Client: The target is a cupin type-2 domain-containing protein from Leotiomycetes, possibly just one domain of it.

Its sequence is: MDQYKRYLTSLDPSGKSIITPDTSLYLRPLANGTVARAYALSSIPANITNDTDLRAFRSTDTAQNEASYAGLDTALPNGVVMTYFELGPGAETVLHRTLSVDFSILIEGKLEMILDGGEKVQLKVGDSVIQRATMHKWRNLSKDKPVRLIGILCACKPVNIGGRLMQEEWVEGS

The starting 69-residue minibinder is: MTPEERREALSRLSDLIPEIIRRARNGEDVSETAAQIAAVLKKLPFRTQFSVMLFLSPELVDAVMKAAR

Computed backbone of the complex, before any changes:
């Protein structure tokens, strides 16, 4: 994953477009892969005045800045998180739900999505999944190569189905 | 939870998560580190607990959940 570049742009004092120096992803090793927060916004519409969003992202103080590059949350309650995910050979997640609309794009490898109702989809590079607060898991179909996807998780309003409020959760043992 | 308490909890997690991963990779006992992670996680919002657990291996999730009980 360290081969991927993430460019950030800004406006200089004259209003000209420039590239800022932060191009590297901050990689976090996981037991079964790697994750990198590429960017995050604590609110939508975003506030970019005086580089407010960029200052929050660059901050190492994750307690004051939920959008920090070092932040742990895969989703924010009022904002957006863009994340690079890598699952190692043969790895899979548990079934899980976030209260978000997720734009998931396969960029490398072979990936299977499994829904809690038992439906399965095998993805090729370039395929995408729009998760709308759905309970799902990811499975790497390769036993010798990693799989990599970009997830952009956008906060959504509370979801009520038949009088039940859907919760962020995972299914133990799945 | 106060902002200071949250900062301390997040700082502890930033140390503990790499530690439990390293111990697991080396075949070392993870039970004490799992208990420390469980104790810190319960002070944090559920969304943070969820995010941490999502990226642990099933074995480490089991260890942390066992320690939380």

What is the site like?

Consultant: It spans strands and loops. The binder's helix 1 runs past target A63, L72 and L30, while helix 3 meets target D73, T74, H96 and W170. All structures and binding effects here are computed, not measured. Each step is compared with the parent, the best design so far.

Client: Does F46L improve binding?

Consultant: Yes, an improvement is predicted, and it becomes the parent. In helix 3, F46 rests against target E168, E169 and W170, whereas leucine has no steady partner at this stage. Binder F55 gains a backbone hydrogen bond with target A31, so losing the ring may let the helix settle differently.

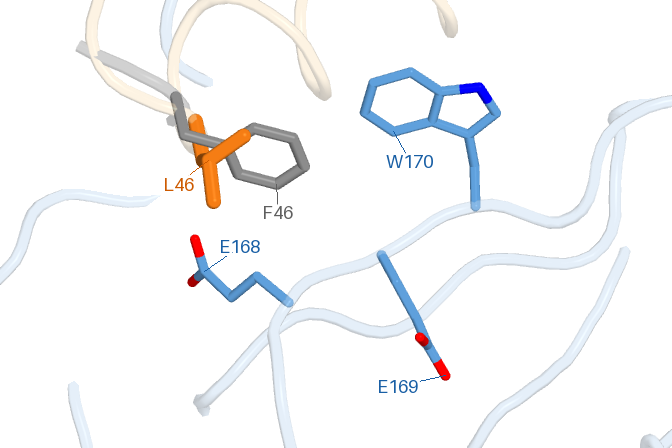
F46L beside target E168, E169 and W170, with the old side chain gray, the new one orange and target residues blue. Throughout, dashed lines are the polar contacts of just the one model drawn; the description keeps to bonds found in a majority of the models.

Client: What's the outcome of L13Y?

Consultant: A predicted reduction in binding. L13 in helix 1 touches target L72, and with tyrosine the binder cannot be placed reliably. The larger, polar ring may fit poorly against that leucine.

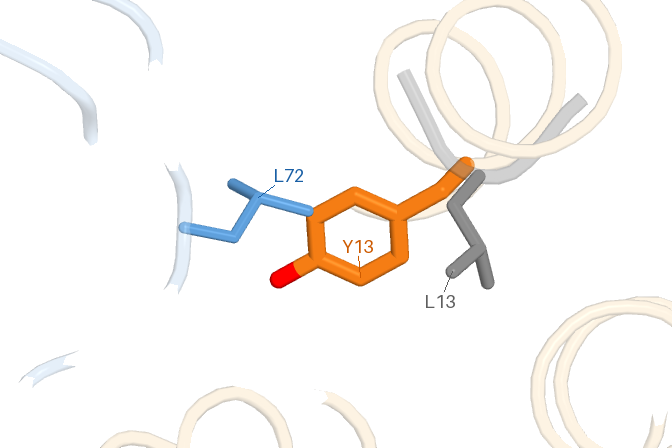
L13Y beside target L72.

Client: Should I prioritize R6K?

Consultant: No particular reason; predicted binding is unchanged, so the parent keeps R6. Both long, positive side chains reach from helix 1 to target A63.

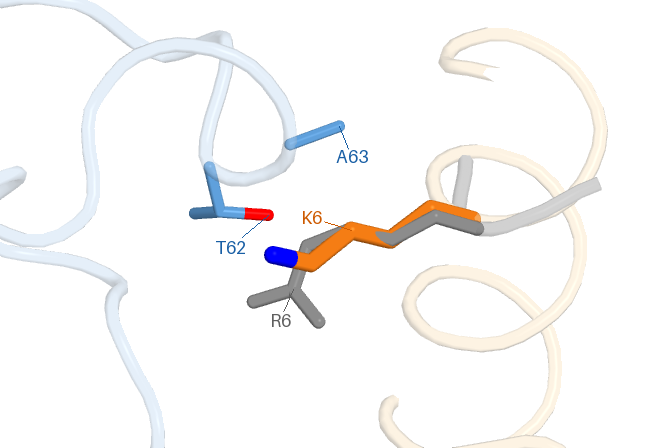
R6K near target T62 and A63.

Client: Is R47M+K66R an improvement?

Consultant: No, a large predicted regression, with no reliable placement. R47 in helix 3 forms a salt bridge with target D73 and touches P77, while K66 in helix 4 only grazes target E172. Losing the charge pair is a plausible cause, but the edits aren't separated.

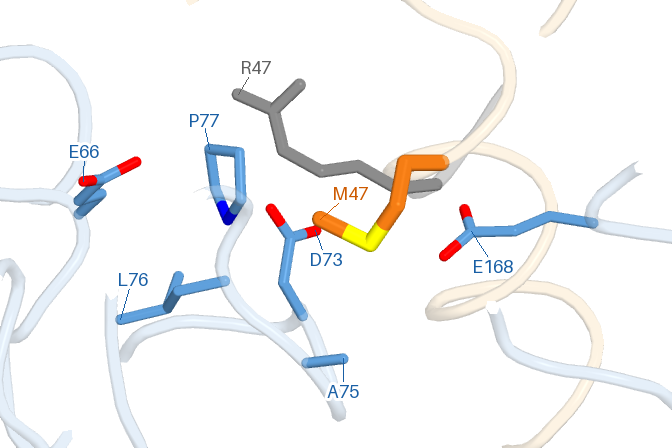
R47M laid onto the parent's pose, near target D73, L76, P77 and E168.

Client: What does L10A do?

Consultant: It lowers predicted binding and leaves the pose uncertain. L10 in helix 1 lies against target T62 and A63, and alanine is probably too short to cover that loop.

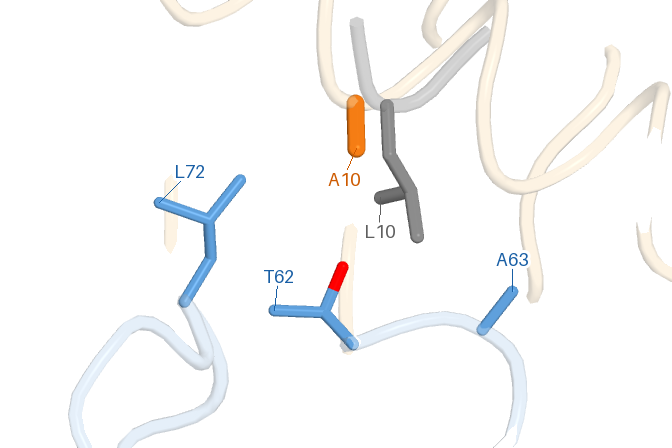
L10A near target T62, A63 and L72.

Client: Should S57V be a priority?

Consultant: No; modelled binding falls. This binder loop serine brushes target A31 and N32, while valine makes no lasting contact. Binder F55 gains target F85 but loses L72 and its bond to A31, and binder L10 loses target A63. A branched residue may reshape the loop and shift the binder.

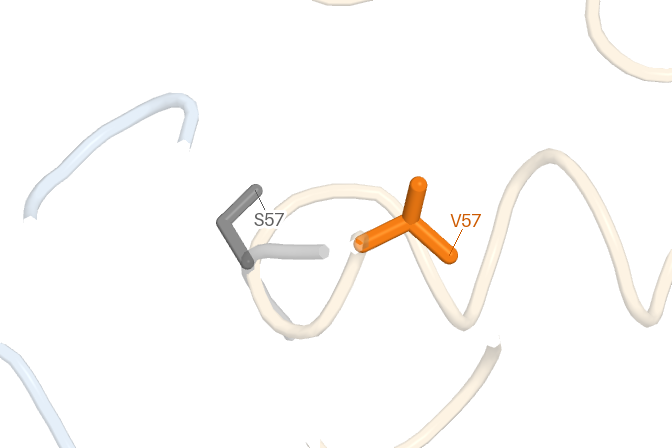
S57V, with the old binder laid onto the new pose.

Client: Does T48R improve on the parent?

Consultant: No, predicted binding drops sharply, and no dependable pose emerges. T48 in helix 3 hydrogen-bonds to target D73. Arginine complements that aspartate's charge, but is probably too long for a spot that suits a small hydroxyl.

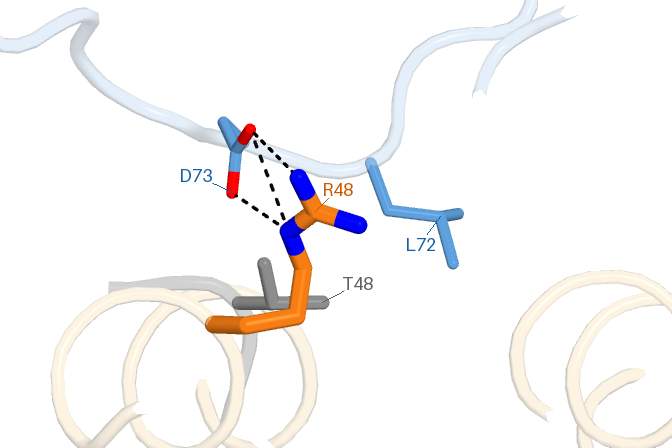
T48R beside target L72 and D73.

Client: How does I21V fare?

Consultant: Binding is predicted to weaken. I21 in helix 1 covers target L30 and A31; valine, one carbon smaller, keeps only A31. Binder L10 also loses target A63, suggesting the extra reach helps seat the helix.

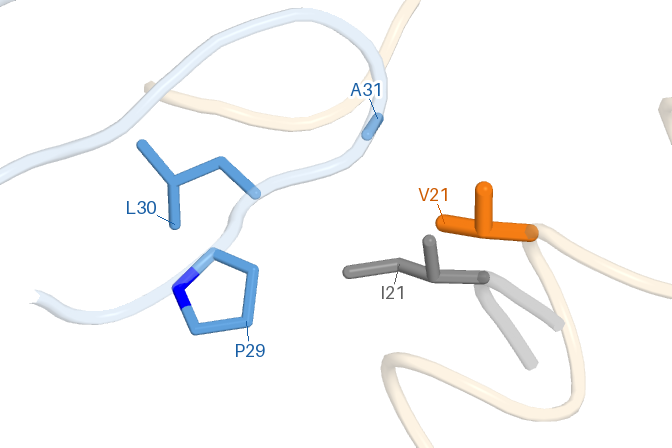
I21V near target P29, L30 and A31.

Client: Would you prioritize V52P?

Consultant: No; expected binding falls steeply, with no trustworthy placement. V52 hardly meets target L72, so lost contact explains little. Proline lacks a backbone amide hydrogen and probably disrupts helix 3.

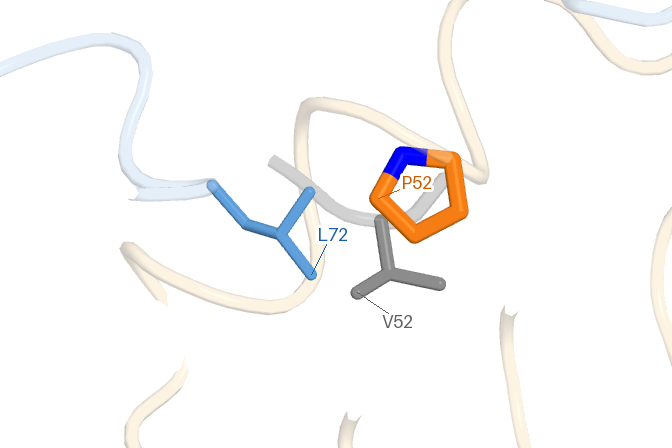
V52P beside target L72.

Client: Is L54I an improvement?

Consultant: No, a predicted regression. L54 in helix 3 sits against target H96. Isoleucine keeps that contact and adds target T74, but binder F55 loses target L72. Branching near the backbone may disturb the neighboring ring.

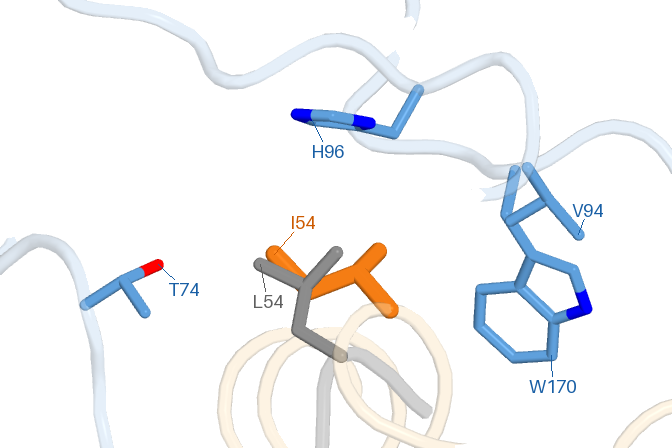
L54I among target T74, V94, H96 and W170.

Client: What's the outcome of I21V+F55Y?

Consultant: A reduction in predicted binding. Valine retains target L30 and A31 this time. In helix 3, tyrosine keeps target L30 and V35, trades L72 for T74 and F85, and loses the backbone bond to A31. Since I21V is unfavorable alone, the tyrosine need not be responsible.

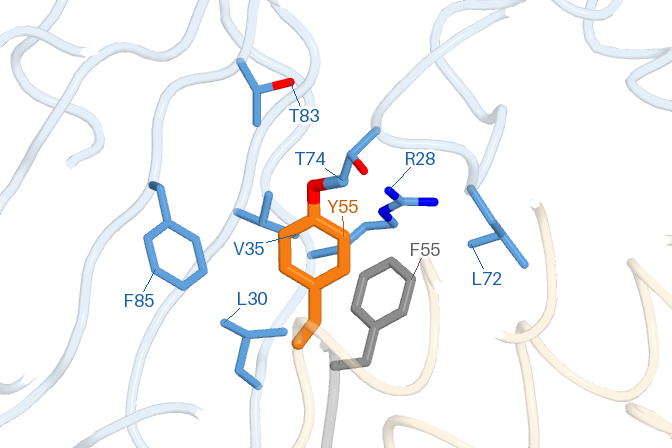
F55Y among target L30, V35, L72, T74 and F85.

Client: Should I prioritize P3I+R6K?

Consultant: Yes; predicted binding rises greatly, and both edits join the parent. Early in helix 1, P3 skims target A63 and Q64, whereas isoleucine settles against A63. Lysine keeps arginine's contact with that same alanine. R6K alone is neutral, which points to P3I, perhaps through added hydrophobic contact, though the two could cooperate.

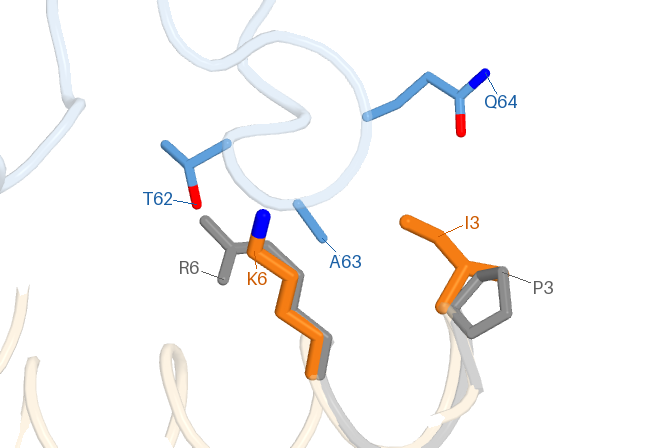
P3I+R6K near target T62, A63 and Q64.

Client: Does L56I improve binding?

Consultant: No, the prediction worsens. Either residue in this binder loop only grazes target A31, so the effect looks indirect. Binder R25 loses its hydrogen bond to target L30, binder S51 swaps a bond to target T74 for one to the L72 backbone, and binder L54 moves from target H96 to T93.

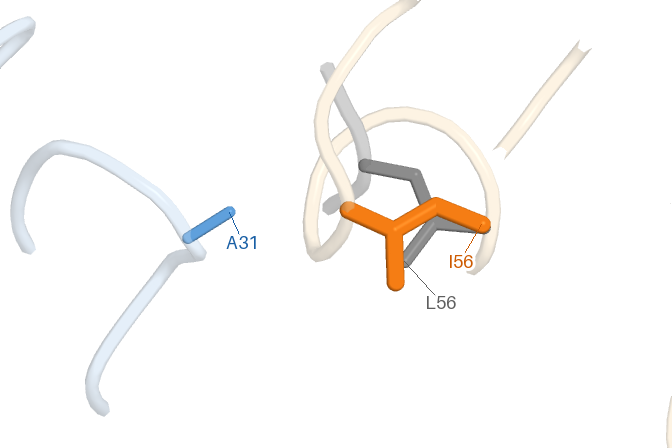
L56I beside target A31.

Client: What about F55Y alone?

Consultant: No meaningful shift is predicted, so F55 stays. Tyrosine preserves the contacts with target L30, V35, L72 and A31, and adds a hydrogen bond to R28. That bond may only repay the cost of taking the hydroxyl out of water.

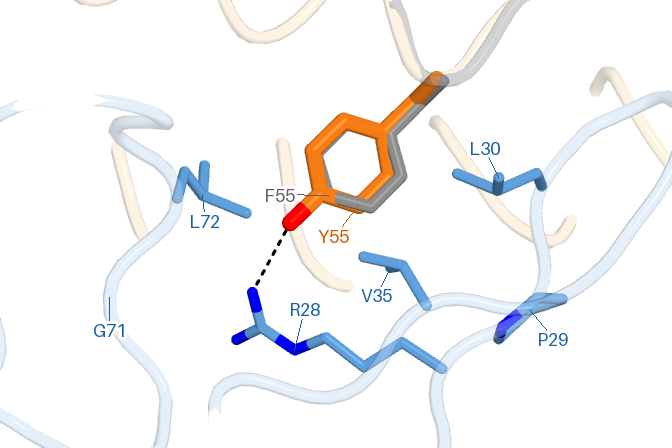
F55Y among target R28, L30, V35 and L72.

Client: Is F50R worth prioritizing?

Consultant: Yes; modelled binding rises greatly, making this the parent. F50 in helix 3 lies against target H96, R97, T98, E169 and W170. Arginine keeps all but R97, hydrogen-bonds to target T74 and T98, and forms a salt bridge with E168. Binder I17 and I21 also gain target L72 and P29, respectively. A flexible chain may fit this partly polar patch better than a rigid ring.

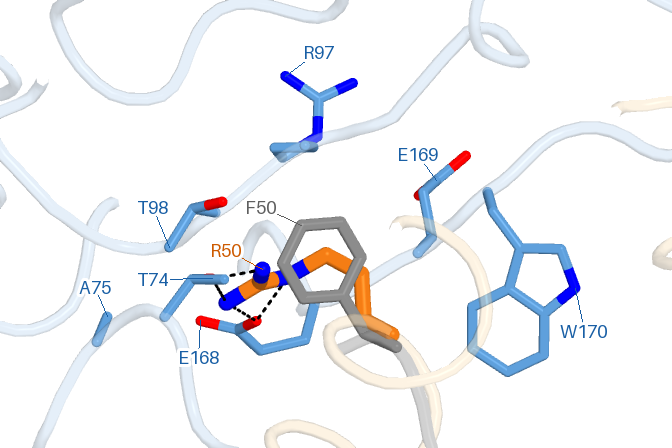
F50R among target T74, T98, E168, E169 and W170.

Client: Does R50L improve on that?

Consultant: No; predicted binding is neither better nor worse, and R50 stays. Leucine touches target T98, E168 and W170 without arginine's polar bonds, and binder I21 loses target P29. Those bonds therefore seem dispensable, and the earlier gain may owe more to replacing the bulky ring.

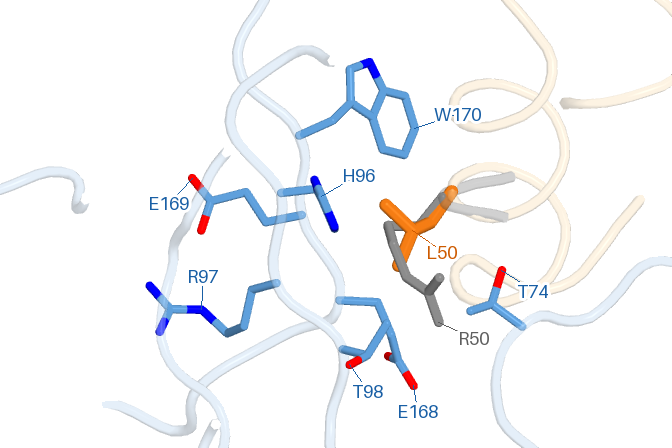
R50L among target H96, T98, E168 and W170.

Client: What does P58L do?

Consultant: Predicted binding hardly moves, so P58 remains. In helix 4, proline meets target E92, T93 and V94. Leucine exchanges T93 for target S174, apparently an even trade.

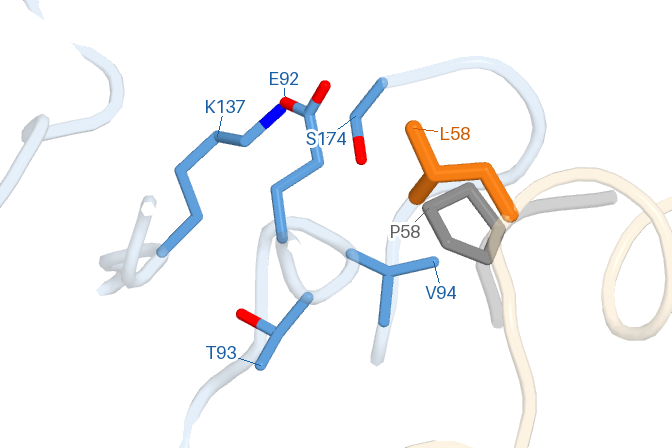
P58L near target E92, T93, V94 and S174.

Client: Should I prioritize L60M?

Consultant: No particular reason; expected binding is unchanged, and L60 stays. Methionine in helix 4 turns a glancing touch on target A31 into fuller contact, without evident benefit.

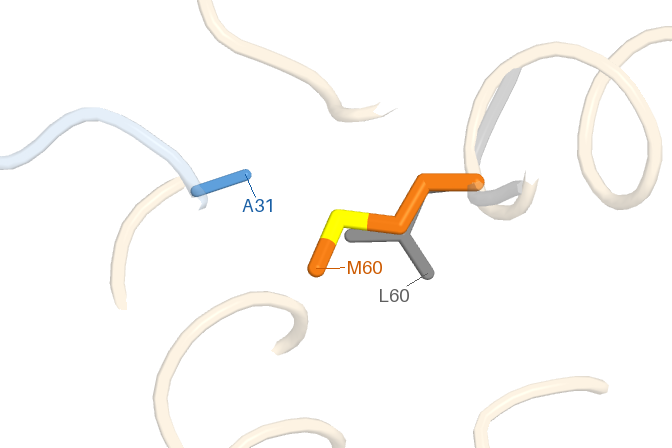
L60M beside target A31.

Client: Which design is best overall?

Consultant: The one carrying P3I+R6K+F46L+F50R. It is predicted to bind far better than the start, with a confidently modelled interface.

Its sequence is: MTIEEKREALSRLSDLIPEIIRRARNGEDVSETAAQIAAVLKKLPLRTQRSVMLFLSPELVDAVMKAAR

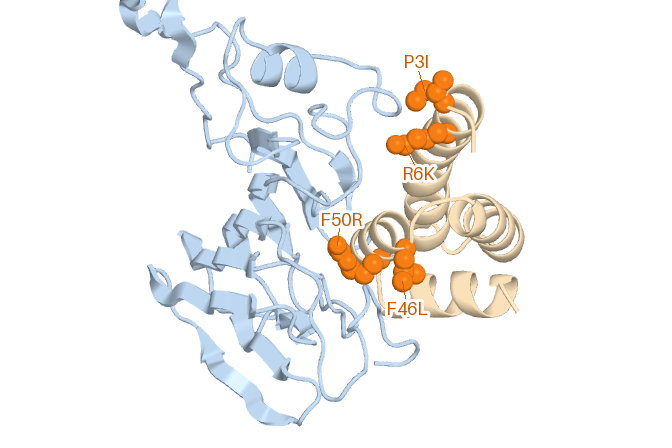
The final complex, with the target pale blue, the binder pale orange and side chains that differ from the start as orange spheres.

Client: So what does this target want from a binder?

Consultant: Along helix 1, the predictions favor aliphatic side chains with enough reach: L10 and probably I3 against target A63, L13 against target L72, and I21 against target L30 and A31.

On helix 3, they favor a small hydrogen-bonding residue at 48, and probably arginine at 47, facing target D73. Leucine is preferred over phenylalanine at 46, and arginine or leucine over phenylalanine at 50, near target T98 and W170. Binder L54 suits target H96, and either phenylalanine or tyrosine at 55 covers target L30 and V35.

They disfavor shortening binder positions 10 or 21, tyrosine at 13, arginine at 48, proline at 52, and branching near the backbone at 54, 56 or 57. An added contact alone is no assurance of better predicted binding.